A leucine, set on a beta strand between an alanine and a valine, was the landmark of this site on the small subunit of nitrite reductase (NADH) from Actinomycetota. Around it lay further strands, loops and short helical stretches, bearing both nonpolar and charged side chains.

Target sequence: MTALREDLETTCWTPVCSYTDLLPERGACALVDGRQVALFRTFDGVLYAIGNHDPFSGAQVLSRGIVGTRTGEPCVASPMHKQVFSLVTGVCLDDPAVSVPTYPVRVAADGAVEVGAG

The starting design was a minibinder of 72 residues: GPPVKLEDYEPVSPVKSIVLEPDGTIIVTLKSGERITMRRSPYDYVPFAPDAKVYRLSDDYVYSDGYLYRRR

Co-folded model of the target and the binder:
């Protein structure tokens, strides 16, 4: 269990699409409350949400990255500079001093994908 | 394409979220709960530039400051 406790706004859930709209191993970009969020559905069906901003290139591109695993951990490689970010923690696996935000994500009973405020 | 002038568009509805899929599909969820699906072809990586005030979604729709707008 990982809880984002930055403020009470992390409990506001915004529906963004249906679960079946997300393709396994492909990212989608969501604009939620003025923030760009990269959404991923991994091969095993688990959802992850991270910031779309690549801190190395300065571009909003992480949703276009290549999804994979590194030592069993789900991750995404930036299409610009190949740095790899954990989908679980947001930490750059190649440079742990650098990270991207993670966001809560869930599937509601009606099948909607919902993203929490970070 | 030519610069977007918001005056050429009329407001339609407040927006809750927008999703851009890799195939160029755009899903707009309105605050009413209604979803509008659009196609943009080809989609490039720039439509949500960090400093943009107005986001062109398709030939007929733009998003600005929480609202969906349609070309007059």
């Amino acid at each position: 269990m990982t809880a984002l406790r930055e403020d009470l706004e992390t409990t506001c859930w915004t529906p963004v699409c249906s679960y079946t709209d997300l393709l396994p191993e492909r990212g989608a970009c969501a604009l939620v409350d003025g923030r760009q969020v990269a959404l991923f559905r991994t091969f095993d069906g688990v959802l992850y949400a991270i910031g779309n901003h690549d801190p190395f290139s300065g571009a909003q591109v992480l949703s276009r990255g290549i999804v994979g695993t590194r030592t069993g951990e789900p991750c995404v490689a930036s299409p610009m500079h190949k740095q790899v970010f954990s989908l679980v923690t947001g930490v750059c696996l190649d440079d742990p001093a650098v990270s991207v935000p993670t966001y809560p994500v869930r599937v509601a009973a009606d099948g909607a994908v919902e993203v929490g405020a970070g | 394409g030519p610069p977007v002038k918001l005056e050429d568009y009329e407001p339609v509805s407040p927006v809750k979220s927008i999703v851009l899929e890799p195939d160029g599909t755009i899903i707009v969820t309105l605050k009413s709960g209604e979803r509008i699906t659009m196609r943009r072809s080809p989609y490039d990586y720039v439509p949500f530039a960090p400093d943009a005030k107005v986001y062109r979604l398709s030939d007929d729709y733009v998003y600005s400051d929480g609202y969906l707008y349609r070309r007059r």

Each variant was made from the running best and compared with it. Every verdict on binding was a prediction drawn from a modelled interface, so structures and outcomes alike were computed, not measured.

## Variant 1: S17L

For the S17L variant, the predicted strength of binding shrank. The change replaced a small hydroxyl side chain on the binder's second strand with a larger, nonpolar one. Neither the start nor the variant could be placed reliably on the target, so no particular contact explained the loss.

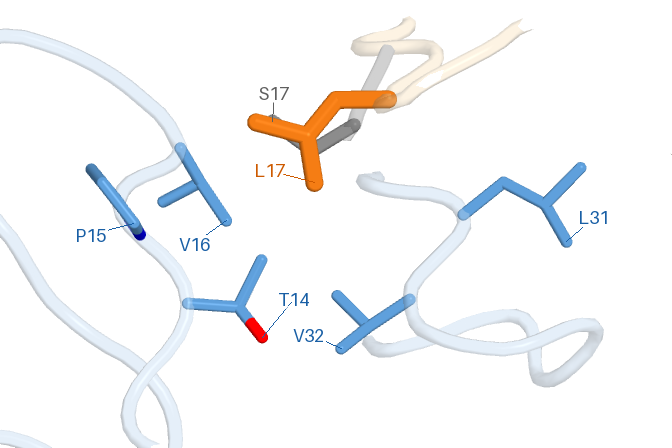
S17L is shown with the old side chain in gray, the new one in orange, and target residues Thr14, Pro15, Val16, Leu31 and Val32 in blue. Each close-up shows one of several predicted models, with close polar atoms joined by dashes; the text counts only contacts that most of the models share.

## Variant 2: I18F

I18F, compared with the running best, was predicted to reduce affinity for the target. At the next position along the same strand, an aromatic ring replaced isoleucine, whose beta-branched shape generally suits strands. The binding geometry remained uncertain, and the cause with it.

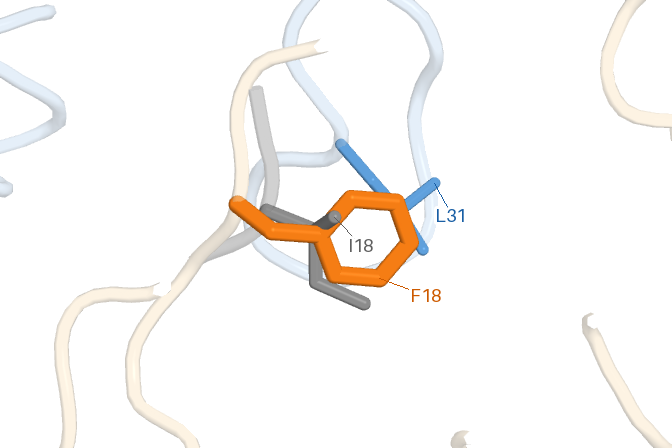
I18F is shown with target Leu31.

## Variant 3: F48L

The F48L variant's modelled binding underperformed the running best. Leucine kept this binder loop position nonpolar but gave up the broad, flat face of Phe48. The ring may have mattered, although there was no dependable model of the complex to show how.

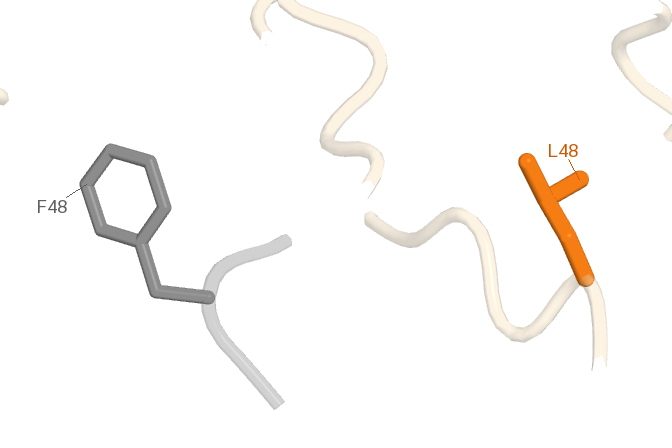
F48L is shown with the old binder laid onto the new pose and no target residue near enough to draw.

## Variant 4: R35W

With R35W, the expected strength of binding fell. On the binder's fourth strand, a flexible, positively charged side chain became a bulky, neutral indole. The contacts were unresolved both before and after the change.

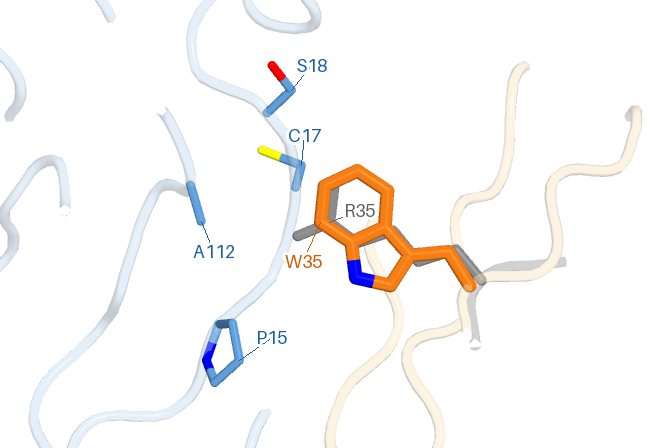
R35W is shown with target Pro15, Cys17, Ser18 and Ala112.

## Variant 5: V19W/F48H

V19W/F48H was predicted to lower affinity relative to the running best. It greatly enlarged Val19 on the binder's second strand and put a smaller, more polar ring at loop position 48. No reliable pose emerged, and either change could have been responsible.

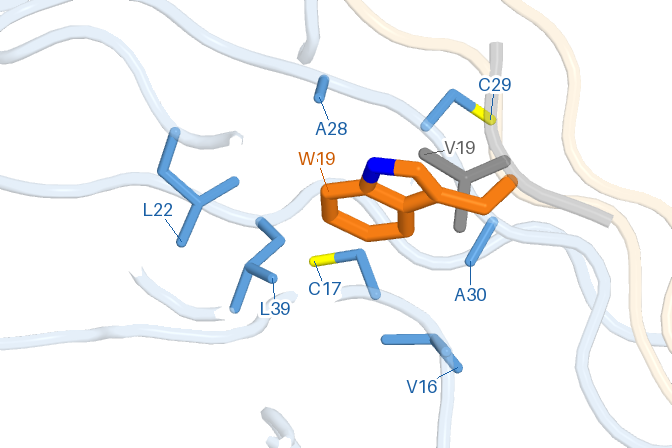
V19W is shown among target Val16, Cys17, Leu22, Ala28, Cys29, Ala30 and Leu39.

## Variant 6: Y45V/F48A

The Y45V/F48A variant's computed binding fell short of the running best. Both changes stripped aromatic rings from loop positions of the binder, leaving less surface available for packing. With the docking still ambiguous, that was only a possible explanation.

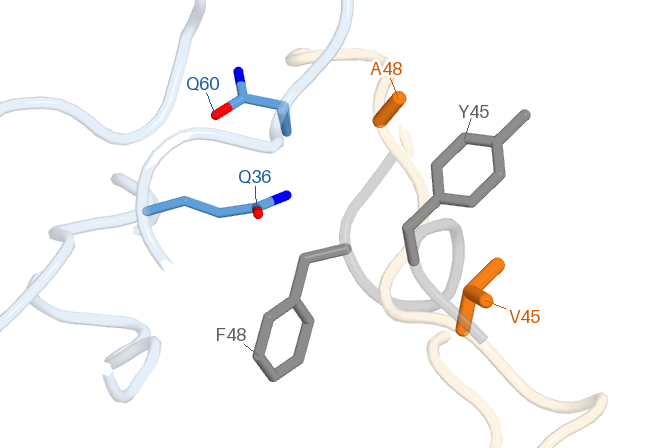
Y45V/F48A is shown with target Gln36 and Gln60, the old binder laid onto the new pose.

## Variant 7: R35K

For the R35K variant, predicted binding weakened. Lysine preserved the positive charge on the binder's fourth strand but lacked arginine's planar guanidinium group and its array of hydrogen-bond donors. Charge alone therefore seemed insufficient here, though no trustworthy contacts were available to confirm it.

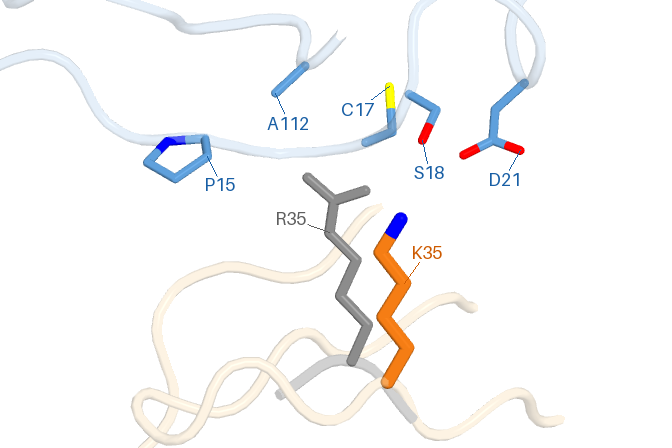
R35K is shown with target Pro15, Cys17, Ser18, Asp21 and Ala112.

## Variant 8: I18Y/R35N

I18Y/R35N, set against the running best, was predicted to reduce affinity. It placed a phenol ring on the binder's second strand and a short, neutral amide on its fourth. The result echoed the earlier changes at both positions, but the interface was too uncertain to divide the blame.

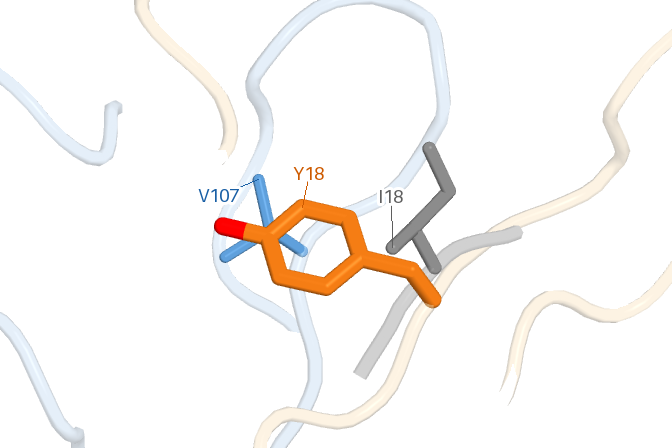
I18Y is shown with target Val107, the old binder laid onto the new pose.

## Variant 9: E21H/F48L

The E21H/F48L variant trailed the running best in modelled binding. Removing the negative charge of Glu21 from the binder's second strand did not rescue the loop change, which had already fared poorly alone. The pose stayed undefined, and the starting design remained the running best.

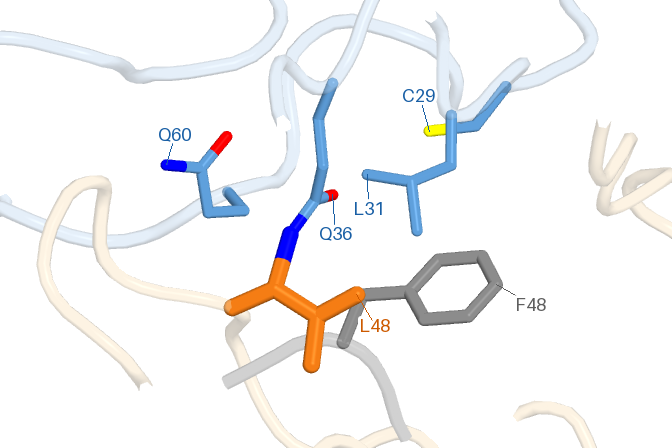
F48L is shown with target Cys29, Leu31, Gln36 and Gln60.

## Variant 10: L20D/V46E

For the L20D/V46E variant, the predicted strength of binding grew greatly. Where the design with Leu20 and Val46 had no dependable placement, this one settled into a defined interface. Asp20, on the binder's second strand, formed a backbone-to-backbone hydrogen bond with target Cys29, as paired beta strands do. Glu46, in a binder loop, formed a salt bridge with Arg64 on a target helix, an interaction impossible for valine.

Because the bond at position 20 used main-chain atoms, any benefit of the aspartate side chain was probably indirect, perhaps in allowing the strands to meet. The two changes arrived together, so neither could claim the gain alone. Both were carried forward in the new running best.

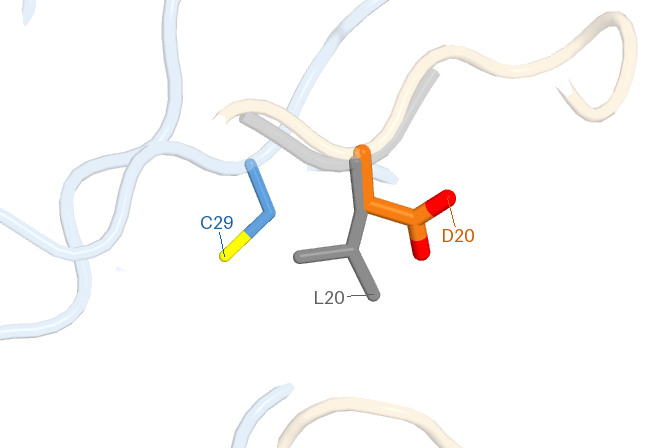
L20D is shown with target Cys29.

## Variant 11: V19A

V19A, compared with the new running best, was predicted to reduce affinity sharply. Val19, on the binder's second strand, had rested against target Val16 and Ala30, which formed a small nonpolar patch across the target's strands. With alanine, the complex lost its defined pose. This isolated change suggested that valine's methyl groups filled space that was important for seating the strand.

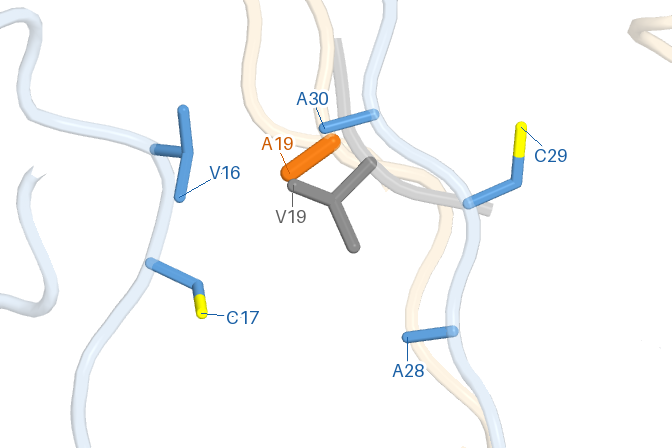
V19A is shown with target Val16, Cys17, Ala28, Cys29 and Ala30.

## Variant 12: R35V/E46K

The R35V/E46K variant's modelled binding underperformed the running best by a wide margin. Binder Arg35 had lain against target Cys17 and hydrogen-bonded to its backbone, while binder Glu46 had paired with target Arg64. Neither replacement kept a lasting contact. Valine was short and had no side-chain donor, and lysine offered a like charge to the target's arginine, so both plausibly contributed.

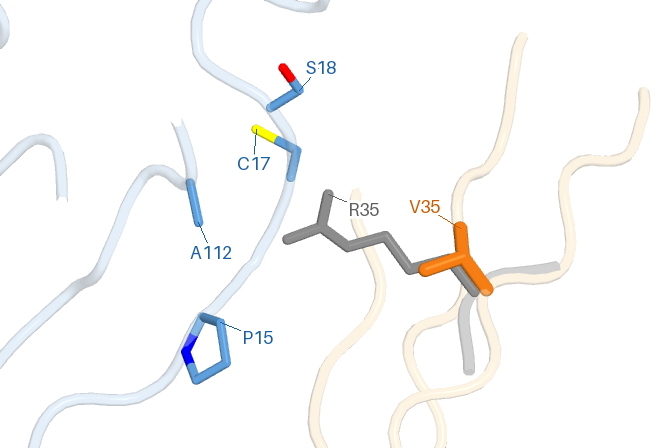
R35V is shown with target Pro15, Cys17, Ser18 and Ala112.

## Variant 13: R35K/E46V

With R35K/E46V, the expected strength of binding dropped steeply. The changes removed the binder side chains that had engaged target Cys17 and Arg64, and the binder could no longer be placed with confidence. Asp20 was still present in the binder, so it was evidently not enough to secure the pose alongside Lys35 and Val46. The separate costs of the two changes remained unknown.

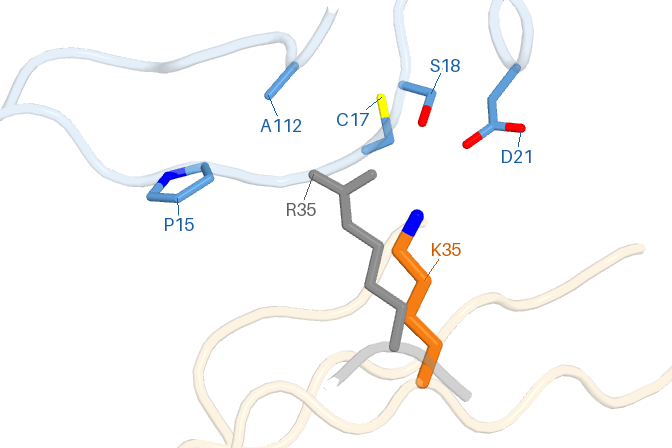
R35K is shown beside target Pro15, Cys17, Ser18, Asp21 and Ala112.

## Variant 14: K16Y

K16Y, compared with the running best, was predicted to enhance affinity for the target. Lys16, on the binder's second strand, had packed against target Thr14 and Pro15, and tyrosine kept the same partners. Aromatic rings often stack well on proline, and a rigid ring has less freedom to lose than a lysine chain, so better packing was a reasonable inference.

Elsewhere, the salt bridge between binder Glu46 and target Arg64 disappeared, which implied that this design could do without it. K16Y was carried forward, joining L20D/V46E in the running best.

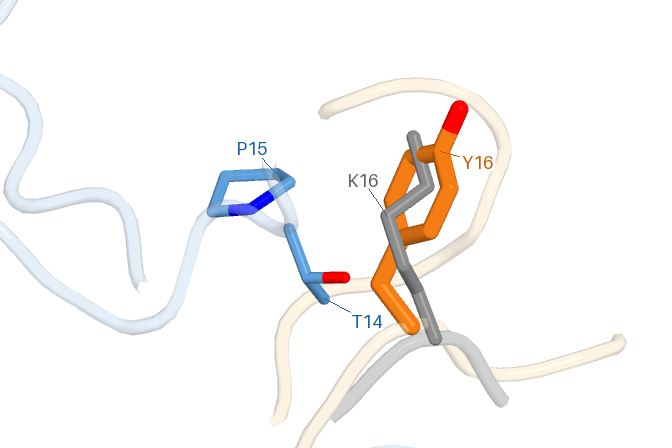
K16Y is shown with target Thr14 and Pro15.

## Variant 15: V19I/P47I

The V19I/P47I variant's computed binding fell far below the running best. Binder Ile19 still touched target Ala30, but met Cys17 and Ala28 in place of Val16. Position 47, in a binder loop, made no persistent contact as either proline or isoleucine.

The effects spread across the interface. Binder Pro22 gained packing against target Gly27 and Ala28, and the salt bridge from binder Glu46 to target Arg64 returned. However, binder Thr29 lost its hydrogen bond to the backbone of target Val16, and the backbone of binder Phe48 lost its bond to target Gln36. The larger residue at position 19 may have shifted the strand, or removing proline may have loosened the loop. Neither change was retained.

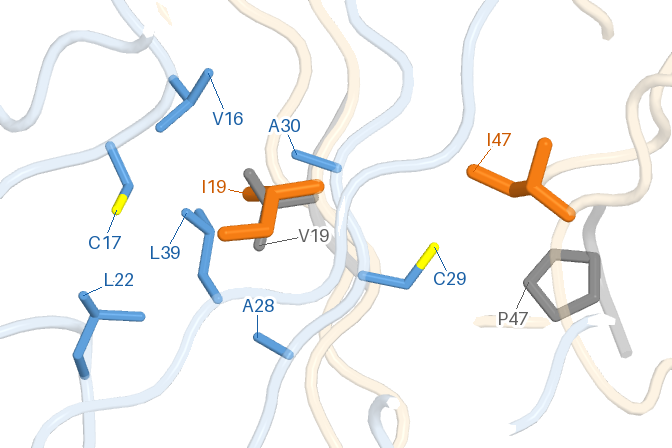
V19I/P47I is shown with target Val16, Cys17, Leu22, Ala28, Cys29, Ala30 and Leu39.

## Variant 16: Y55E

For the Y55E variant, the predicted strength of binding shrank severely. Tyr55, on the binder's fifth strand, had leaned on target Leu31, and with glutamate no reliable pose remained. A carboxylate is costly to bury and was probably a poor substitute for an aromatic ring against this nonpolar side chain. The running best kept its tyrosine.

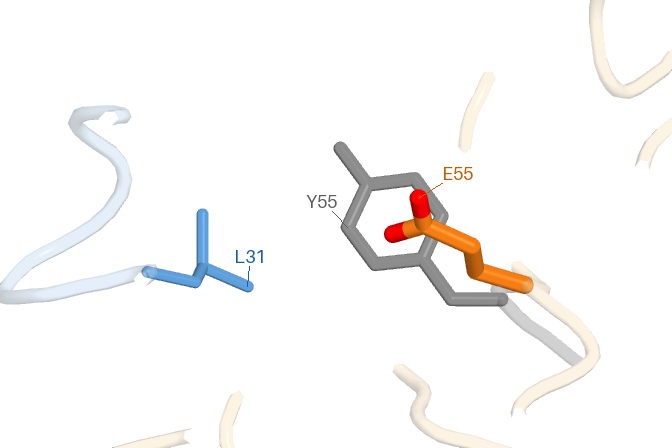
Y55E is shown with target Leu31, the variant laid onto the earlier design's pose.

## The best design and its site

The best design overall carried K16Y/L20D/V46E. It had a confidently modelled interface and was predicted to bind far better than the start.

Its sequence was: GPPVKLEDYEPVSPVYSIVDEPDGTIIVTLKSGERITMRRSPYDYEPFAPDAKVYRLSDDYVYSDGYLYRRR

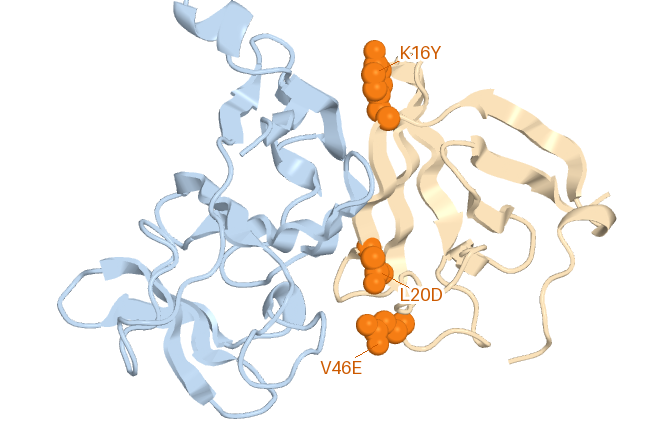
The whole final complex is shown with the target in pale blue, the binder in pale orange, and the side chains that differ from the start as orange spheres.

The predictions favored a binder that laid its second strand along the target, with the backbones of Ile18 and Asp20 hydrogen-bonded to those of target Leu31 and Cys29. Along that strand, they preferred an aromatic ring at position 16 against target Thr14 and Pro15, serine over leucine at 17, where it bonded to the backbone of target Pro15, and isoleucine over an aromatic residue at 18. Valine at 19 suited target Val16 and Ala30: alanine fared far worse, and larger residues, tried only alongside other changes, also lost.

Target Leu31 called for nonpolar cover, supplied by binder Ile18, Phe48, Tyr55 and Tyr63. The target's backbone at Val16 and Cys17 called for polar partners, supplied by binder Thr29 and Arg35. Acidic residues at binder positions 20 and 46 were favored as a pair, although the salt bridge to target Arg64 was neither present in the best design nor a guarantee of a good one. The predictions argued against removing the rings at binder positions 48 and 55, resizing Val19, or replacing Arg35, even with lysine.